# Substitutions in a nanobody against a DUF4864 domain-containing protein

The target is a DUF4864 domain-containing protein from Alphaproteobacteria.

Target sequence: MSRATLALLLMLASPLRAEVPAQARAAIEAVITAQIEAFRRDDGEAAYAFAADGVKALFPSVESFMRMVRSGYAPVYRPRDVRFAETVVENGEVVQRVLLVGPDGRAHLALYTMELQPDGSWKIAAVVLVTLPEAGA

Starting nanobody, numbered sequentially along the chain: QVQLVESGGGLVQAGGSLRLSCGASGTTGSIRFMGWYRQASGKQRELVASIFSFGFITYADSVKGRFTISRDNAKNTVYLQMNSLKPEDTAVYYCKALIVDDERQFWYWGQGTQVTVSS

All structures and binding changes here are computed predictions, not laboratory measurements.

## Round 1: Phe33 to Trp and Phe54 to Tyr

The nanobody takes two substitutions, Phe33 to Trp in CDR1 and Phe54 to Tyr in CDR2, and predicted binding is much weaker. Originally, Phe33 rests against target Leu58, and Phe54 against target Ser71, Gly72 and Tyr73. The variant cannot be placed reliably, so its contacts are unknown and neither substitution can be singled out. The starting design remains the running best.

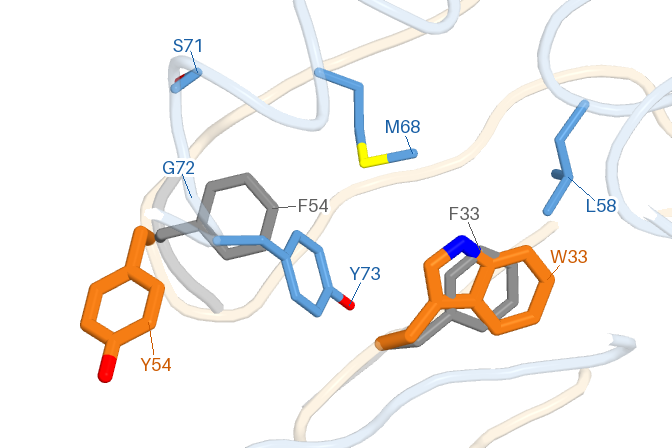
Phe33 to Trp and Phe54 to Tyr laid onto the earlier pose, with old side chains gray, new ones orange, and target Leu58, Met68, Ser71, Gly72 and Tyr73 blue. Each close-up shows one of several predicted models, with close polar atoms joined by dashes; some don't hold up in repeat predictions, and the text doesn't count them.

## Round 2: Arg32 to Glu

Changing Arg32 to Glu in CDR1 sends computed binding sharply down. Arginine hydrogen-bonds to the backbone of target Leu129, whereas the variant has no dependable pose. Glutamate is shorter, oppositely charged and unable to donate that bond, any of which could matter.

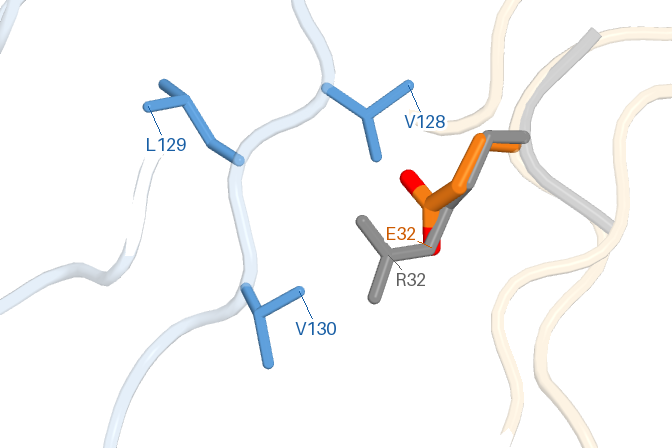
Arg32 to Glu, beside target Val128, Leu129 and Val130.

## Round 3: Phe106 to Tyr

With Phe106 to Tyr in CDR3, the design scores about level with the running best. Either ring only grazes target Asn91, so the added hydroxyl probably has little to engage. Phenylalanine stays.

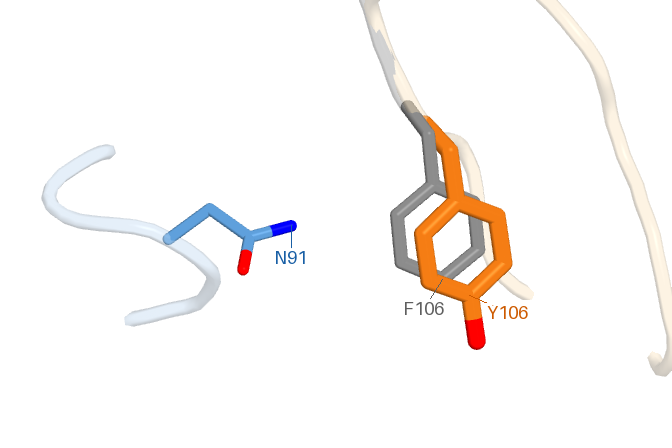
Phe106 to Tyr, near target Asn91.

## Round 4: Gln105 to Ile

The CDR3 substitution Gln105 to Ile makes the modelled interaction stronger. Glutamine lies against target Leu111 and hydrogen-bonds to target Thr113. Isoleucine gives up that bond but touches both Leu111 and Val128 of the target, and the binder's Arg32 now meets that valine too. A branched hydrocarbon seems to suit this nonpolar strand surface better than an amide does. Ile105 is carried forward.

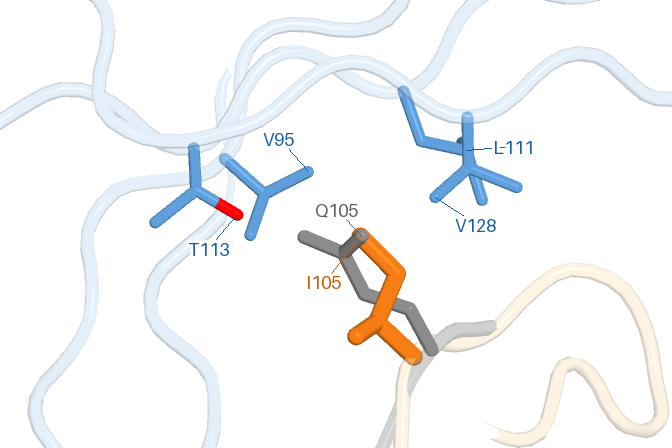
Gln105 to Ile, with target Val95, Leu111, Thr113 and Val128.

## Round 5: Arg32 to Met

Arg32 to Met in CDR1 scores far below the running best. Methionine preserves the contact with target Val128 but loses the hydrogen bond to the backbone of target Leu129. This suggests that a long side chain is not enough, and that arginine's polar tip matters.

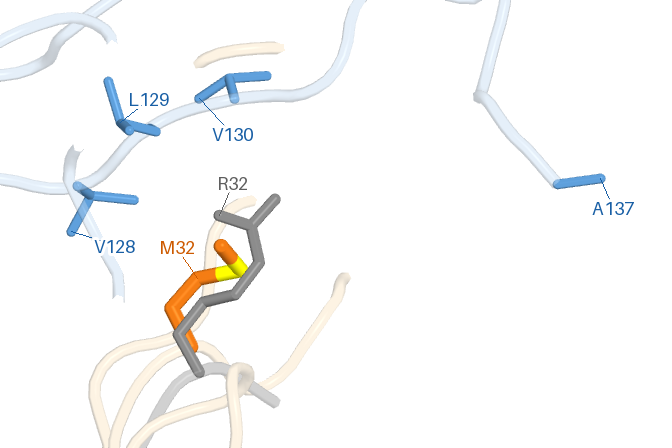
Arg32 to Met, with target Val128, Leu129, Val130 and Ala137.

## Round 6: Ile105 to Arg

Changing Ile105 to Arg in CDR3 is expected to reduce affinity greatly. Isoleucine covers target Leu111 and Val128, and no trustworthy pose emerges with arginine. A long, charged side chain is plausibly hard to accommodate on this hydrophobic patch.

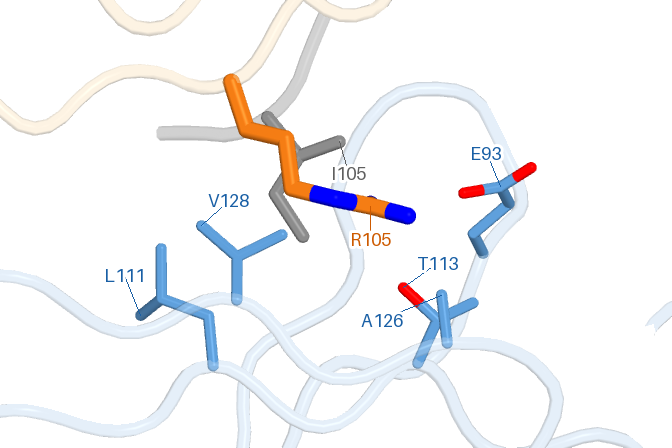
Ile105 to Arg laid onto the earlier pose, with target Glu93, Leu111, Thr113, Ala126 and Val128.

## Round 7: Leu98 to Met

After Leu98 to Met in CDR3, predicted binding is stronger. Both side chains sit against target Val128, so the contacts do not explain the gain. Met98 joins Ile105 in the running best.

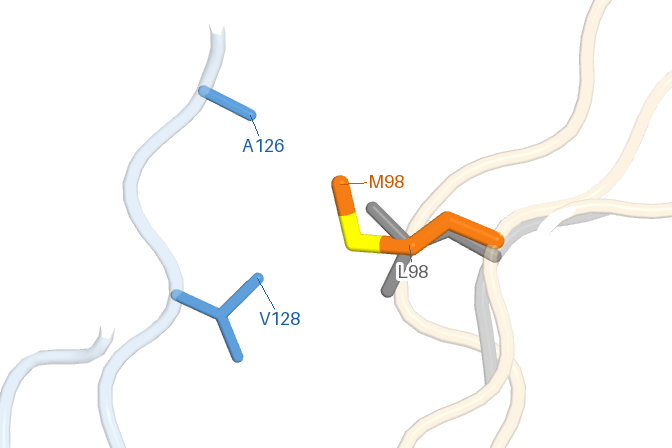
Leu98 to Met, beside target Ala126 and Val128.

## Round 8: Phe54 to Leu

With Phe54 to Leu in CDR2, the modelled interaction gets much weaker. The ring spans target Met68, Ser71, Gly72 and Tyr73, around the end of a helix, while leucine reaches only Gly72 and Tyr73.

Neighbouring binder residues shift too: Phe56 loses target Arg67, Phe52 gains target Leu58, and Thr58 leaves target Phe59 to touch that leucine and hydrogen-bond to its backbone. A broad ring at position 54 may help seat the whole loop.

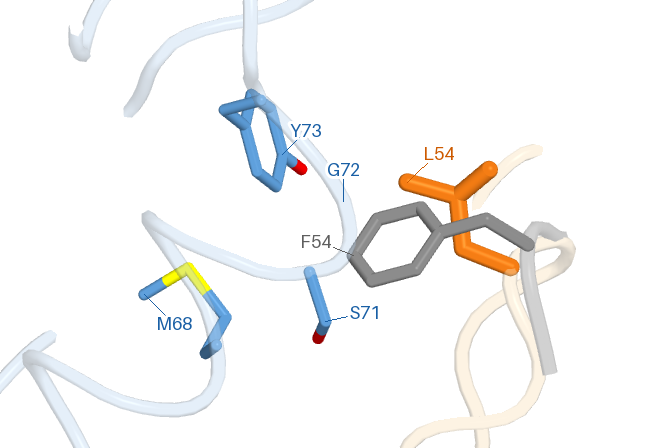
Phe54 to Leu, with target Met68, Ser71, Gly72 and Tyr73.

## Round 9: Arg104 to Tyr and Ile105 to Leu

Combining Arg104 to Tyr with Ile105 to Leu in CDR3 drives computed binding far down. In the running best, Arg104 touches target Glu90, and Ile105 meets target Leu111 and Val128. The variant's placement is uncertain. Removing a positive charge near the glutamate, altering the branching at position 105, or both could be responsible.

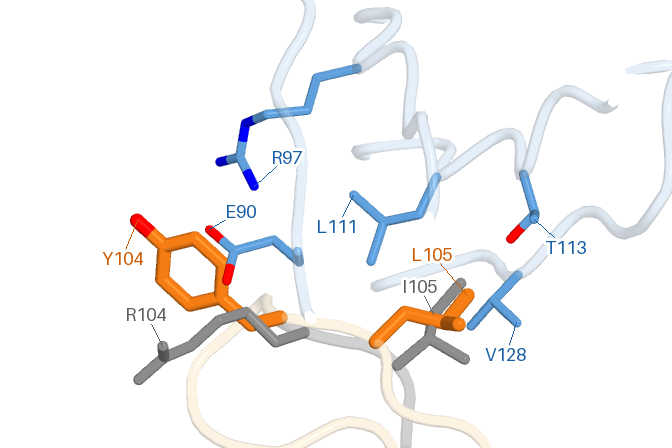
Arg104 to Tyr and Ile105 to Leu, with target Glu90, Arg97, Leu111, Thr113 and Val128.

## Round 10: Phe54 to Trp and Trp107 to Arg

Together, Phe54 to Trp in CDR2 and Trp107 to Arg in CDR3 are expected to enhance affinity. Trp54 retains the contacts with target Met68, Ser71, Gly72 and Tyr73 and adds a hydrogen bond to Ser71. An indole ring, unlike a phenyl ring, has an NH to donate.

At position 107, tryptophan has no consistent partner, whereas arginine forms a salt bridge with target Glu93 and a hydrogen bond to target Thr113. Either substitution could account for the gain, and both are carried forward.

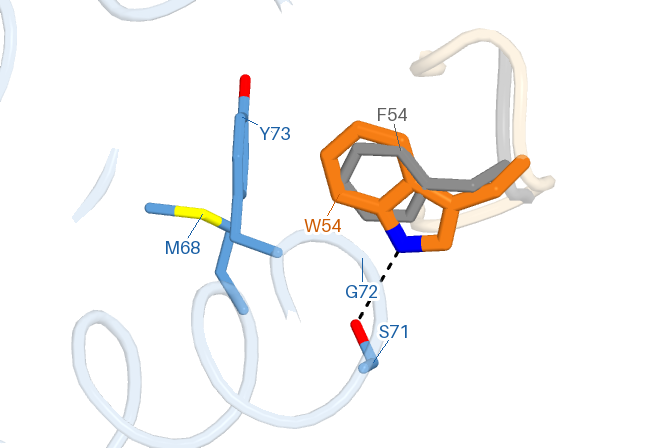
Phe54 to Trp, with target Met68, Ser71, Gly72 and Tyr73.

## Round 11: Ile105 to Tyr

Ile105 to Tyr in CDR3 leaves predicted binding much weaker. Tyrosine still touches target Leu111 and Val128, and even adds a hydrogen bond to target Thr113. However, the binder's Arg32, Met98 and Val100 all lose contact with target Val128. The bulky ring probably holds its neighbours off the surface, at a cost the new bond cannot repay.

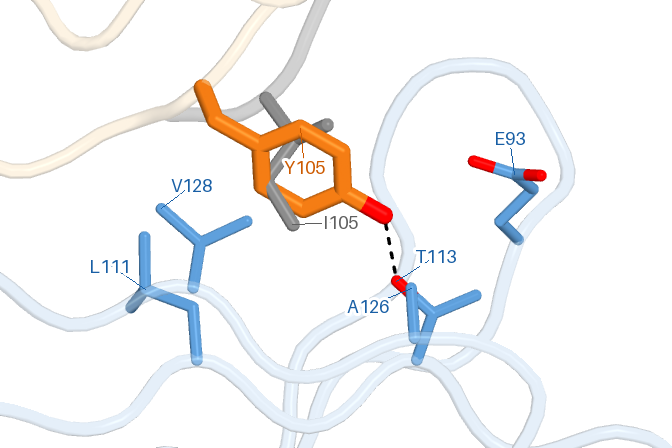
Ile105 to Tyr, with target Glu93, Leu111, Thr113, Ala126 and Val128.

## Round 12: Arg32 to Gly

On changing Arg32 to Gly in CDR1, computed binding goes down steeply. Both the contact with target Val128 and the hydrogen bond to the target's Leu129 backbone disappear, and glycine makes no lasting contact in their place. The arginine side chain again looks like an anchor to this strand.

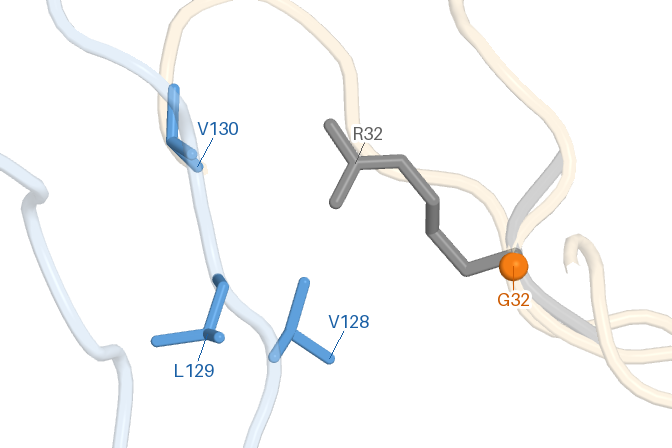
Arg32 to Gly, beside target Val128, Leu129 and Val130.

## Round 13: Thr58 to Phe

The CDR2 substitution Thr58 to Phe scores far below the running best. Threonine nestles against target Phe59, while the variant yields no reliable binding arrangement. There may be too little room for a ring here.

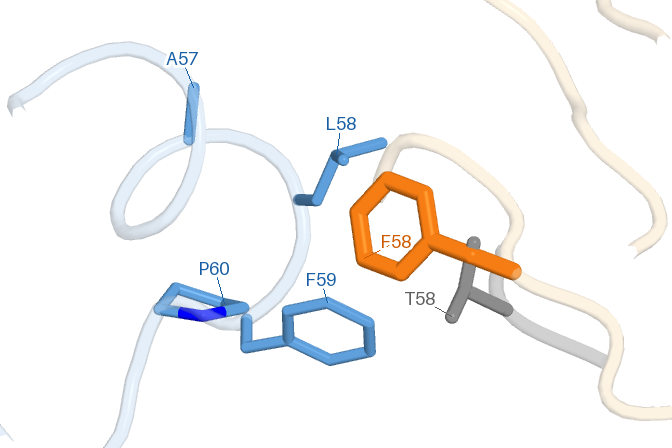
Thr58 to Phe, with target Ala57, Leu58, Phe59 and Pro60.

## Round 14: Thr58 to Trp and Arg104 to Lys

With Thr58 to Trp in CDR2 and Arg104 to Lys in CDR3, the modelled interaction gets far weaker. Tryptophan trades threonine's contact with target Phe59 for one with target Leu58, including a hydrogen bond to its backbone. Lysine stays against target Glu90 but lacks the salt bridge that Arg104 makes in the running best.

Elsewhere, binder Phe33 loses target Leu58, and binder Arg107 loses its hydrogen bond to target Thr113. Crowding at position 58 would agree with round 13, but the missing salt bridge may also contribute.

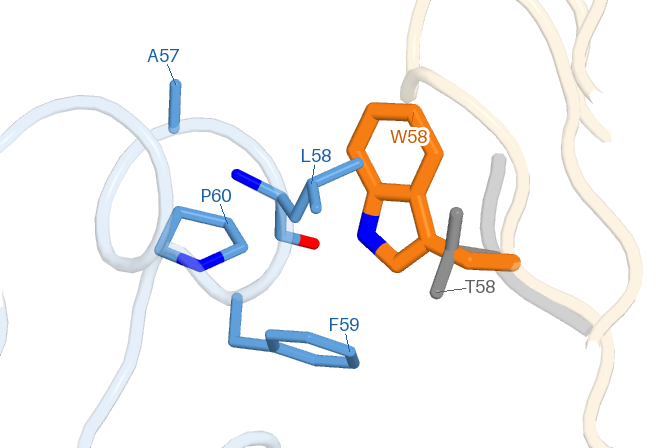
Thr58 to Trp, with target Ala57, Leu58, Phe59 and Pro60.

## Round 15: Arg32 to Ser and Phe52 to Ser

Pairing Arg32 to Ser in CDR1 with Phe52 to Ser in CDR2 is expected to reduce affinity severely. Arg32 normally engages target Val128 and Leu129, and Phe52 leans on target Phe59. Serine is probably too short for either role, but the variant's pose is unresolved and the two effects cannot be separated.

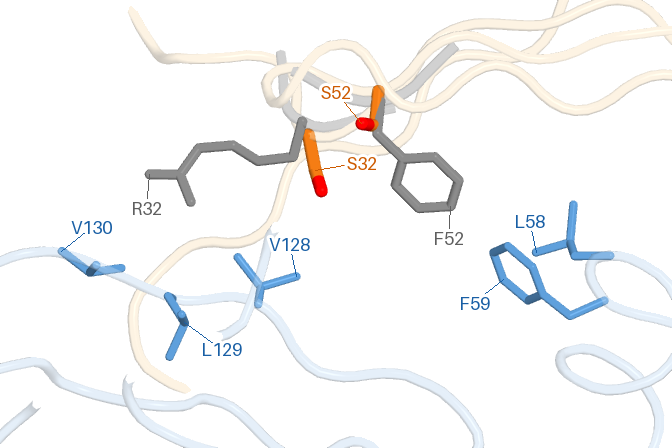
Arg32 to Ser and Phe52 to Ser laid onto the earlier pose, with target Leu58, Phe59, Val128, Leu129 and Val130.

## Round 16: Met98 to Leu

Reverting Met98 to Leu in CDR3 leaves predicted binding essentially unchanged. Both residues again contact target Val128. Methionine's advantage in round 7 does not reappear now that the binder has Trp54 and Arg107, so it may depend on context, though the contacts do not show how. Met98 is retained.

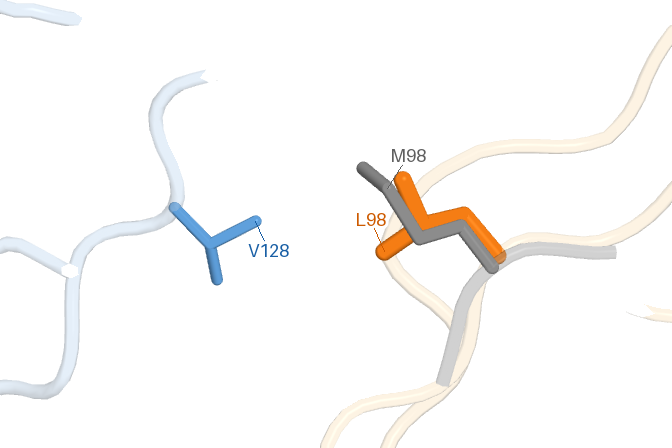
Met98 to Leu, beside target Val128.

## Round 17: Glu103 to Gln

After Glu103 to Gln in CDR3, computed binding holds about steady. Either residue touches target Leu109 and uses its own backbone to hydrogen-bond to target Arg97. Glutamine replaces the salt bridge to that arginine with a hydrogen bond, suggesting that the charge is dispensable if a polar partner remains. The running best keeps Glu103.

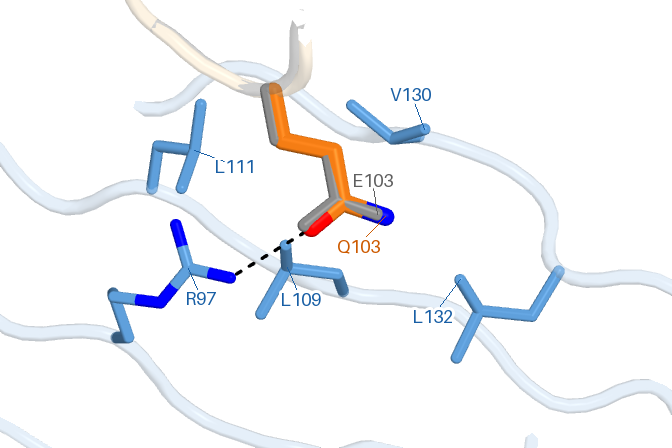
Glu103 to Gln, with target Arg97, Leu109, Leu111, Val130 and Leu132.

## Round 18: Phe56 to Leu

Phe56 to Leu in CDR2 makes the modelled interaction much weaker. Phenylalanine reaches target Phe59, Arg67 and Met68, whereas leucine misses Arg67. The binder's Trp54 also loses target Met68 and Ser71. As in round 8, the rings at positions 54 and 56 appear to support each other against the target helix. Phe56 stays.

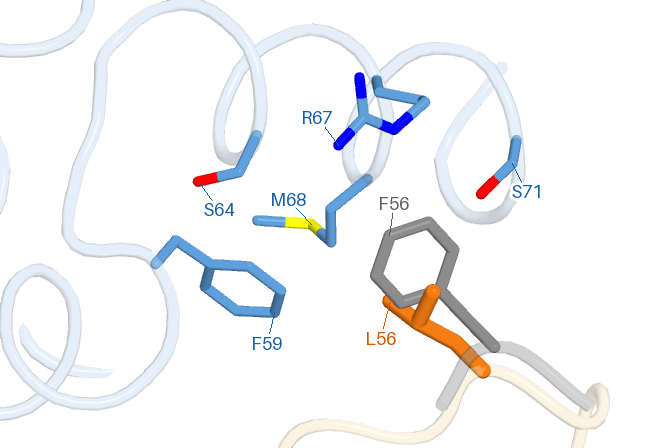
Phe56 to Leu, with target Phe59, Ser64, Arg67, Met68 and Ser71.

## The final design

The overall best is the design from round 10. It carries Phe54 to Trp, Leu98 to Met, Gln105 to Ile and Trp107 to Arg, scores far above the start, and has a confidently predicted interface.

Final sequence: QVQLVESGGGLVQAGGSLRLSCGASGTTGSIRFMGWYRQASGKQRELVASIFSWGFITYADSVKGRFTISRDNAKNTVYLQMNSLKPEDTAVYYCKAMIVDDERIFRYWGQGTQVTVSS

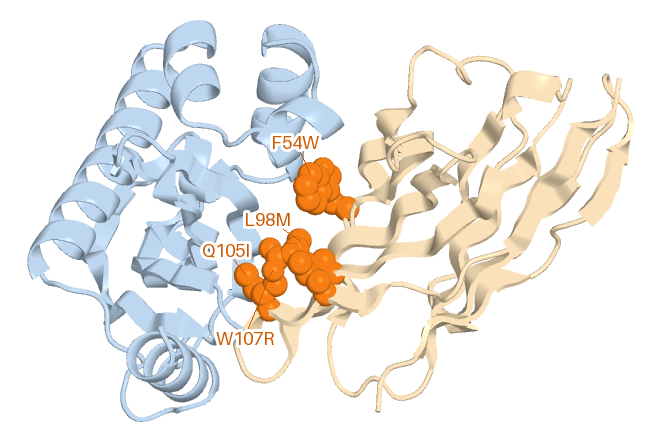
The final complex, with the target pale blue, the binder pale orange and the side chains that differ from the start as orange spheres.

## What this target wants from a binder

On the target's strands, the predictions favor aliphatic side chains gathered around Val128. The binder supplies Ile105, which also covers target Leu111, along with Val100 and either Met or Leu at position 98. Binder Arg32 is favored for its apparent ability to combine this packing with a hydrogen bond to the target's Leu129 backbone.

Along the target's helices and adjoining loops, the predictions favor aromatic rings, with binder Trp54 and Phe56 spread around target Met68. In the best model, binder Phe52 and the small Thr58 meet target Phe59, while binder Phe33 and framework Leu47 meet target Leu58.

Polar CDR3 residues complete the modelled interface. Arg104 and Arg107 pair with target Glu90 and Glu93, although neither is tested alone, and Glu or Gln at position 103 suits target Arg97.

The predictions argue against replacing the binder's Arg32, shrinking its rings at 54 or 56 to leucine, placing a ring at 58, or putting Arg or Tyr at 105. A new hydrogen bond is not expected to help if it costs the surrounding packing.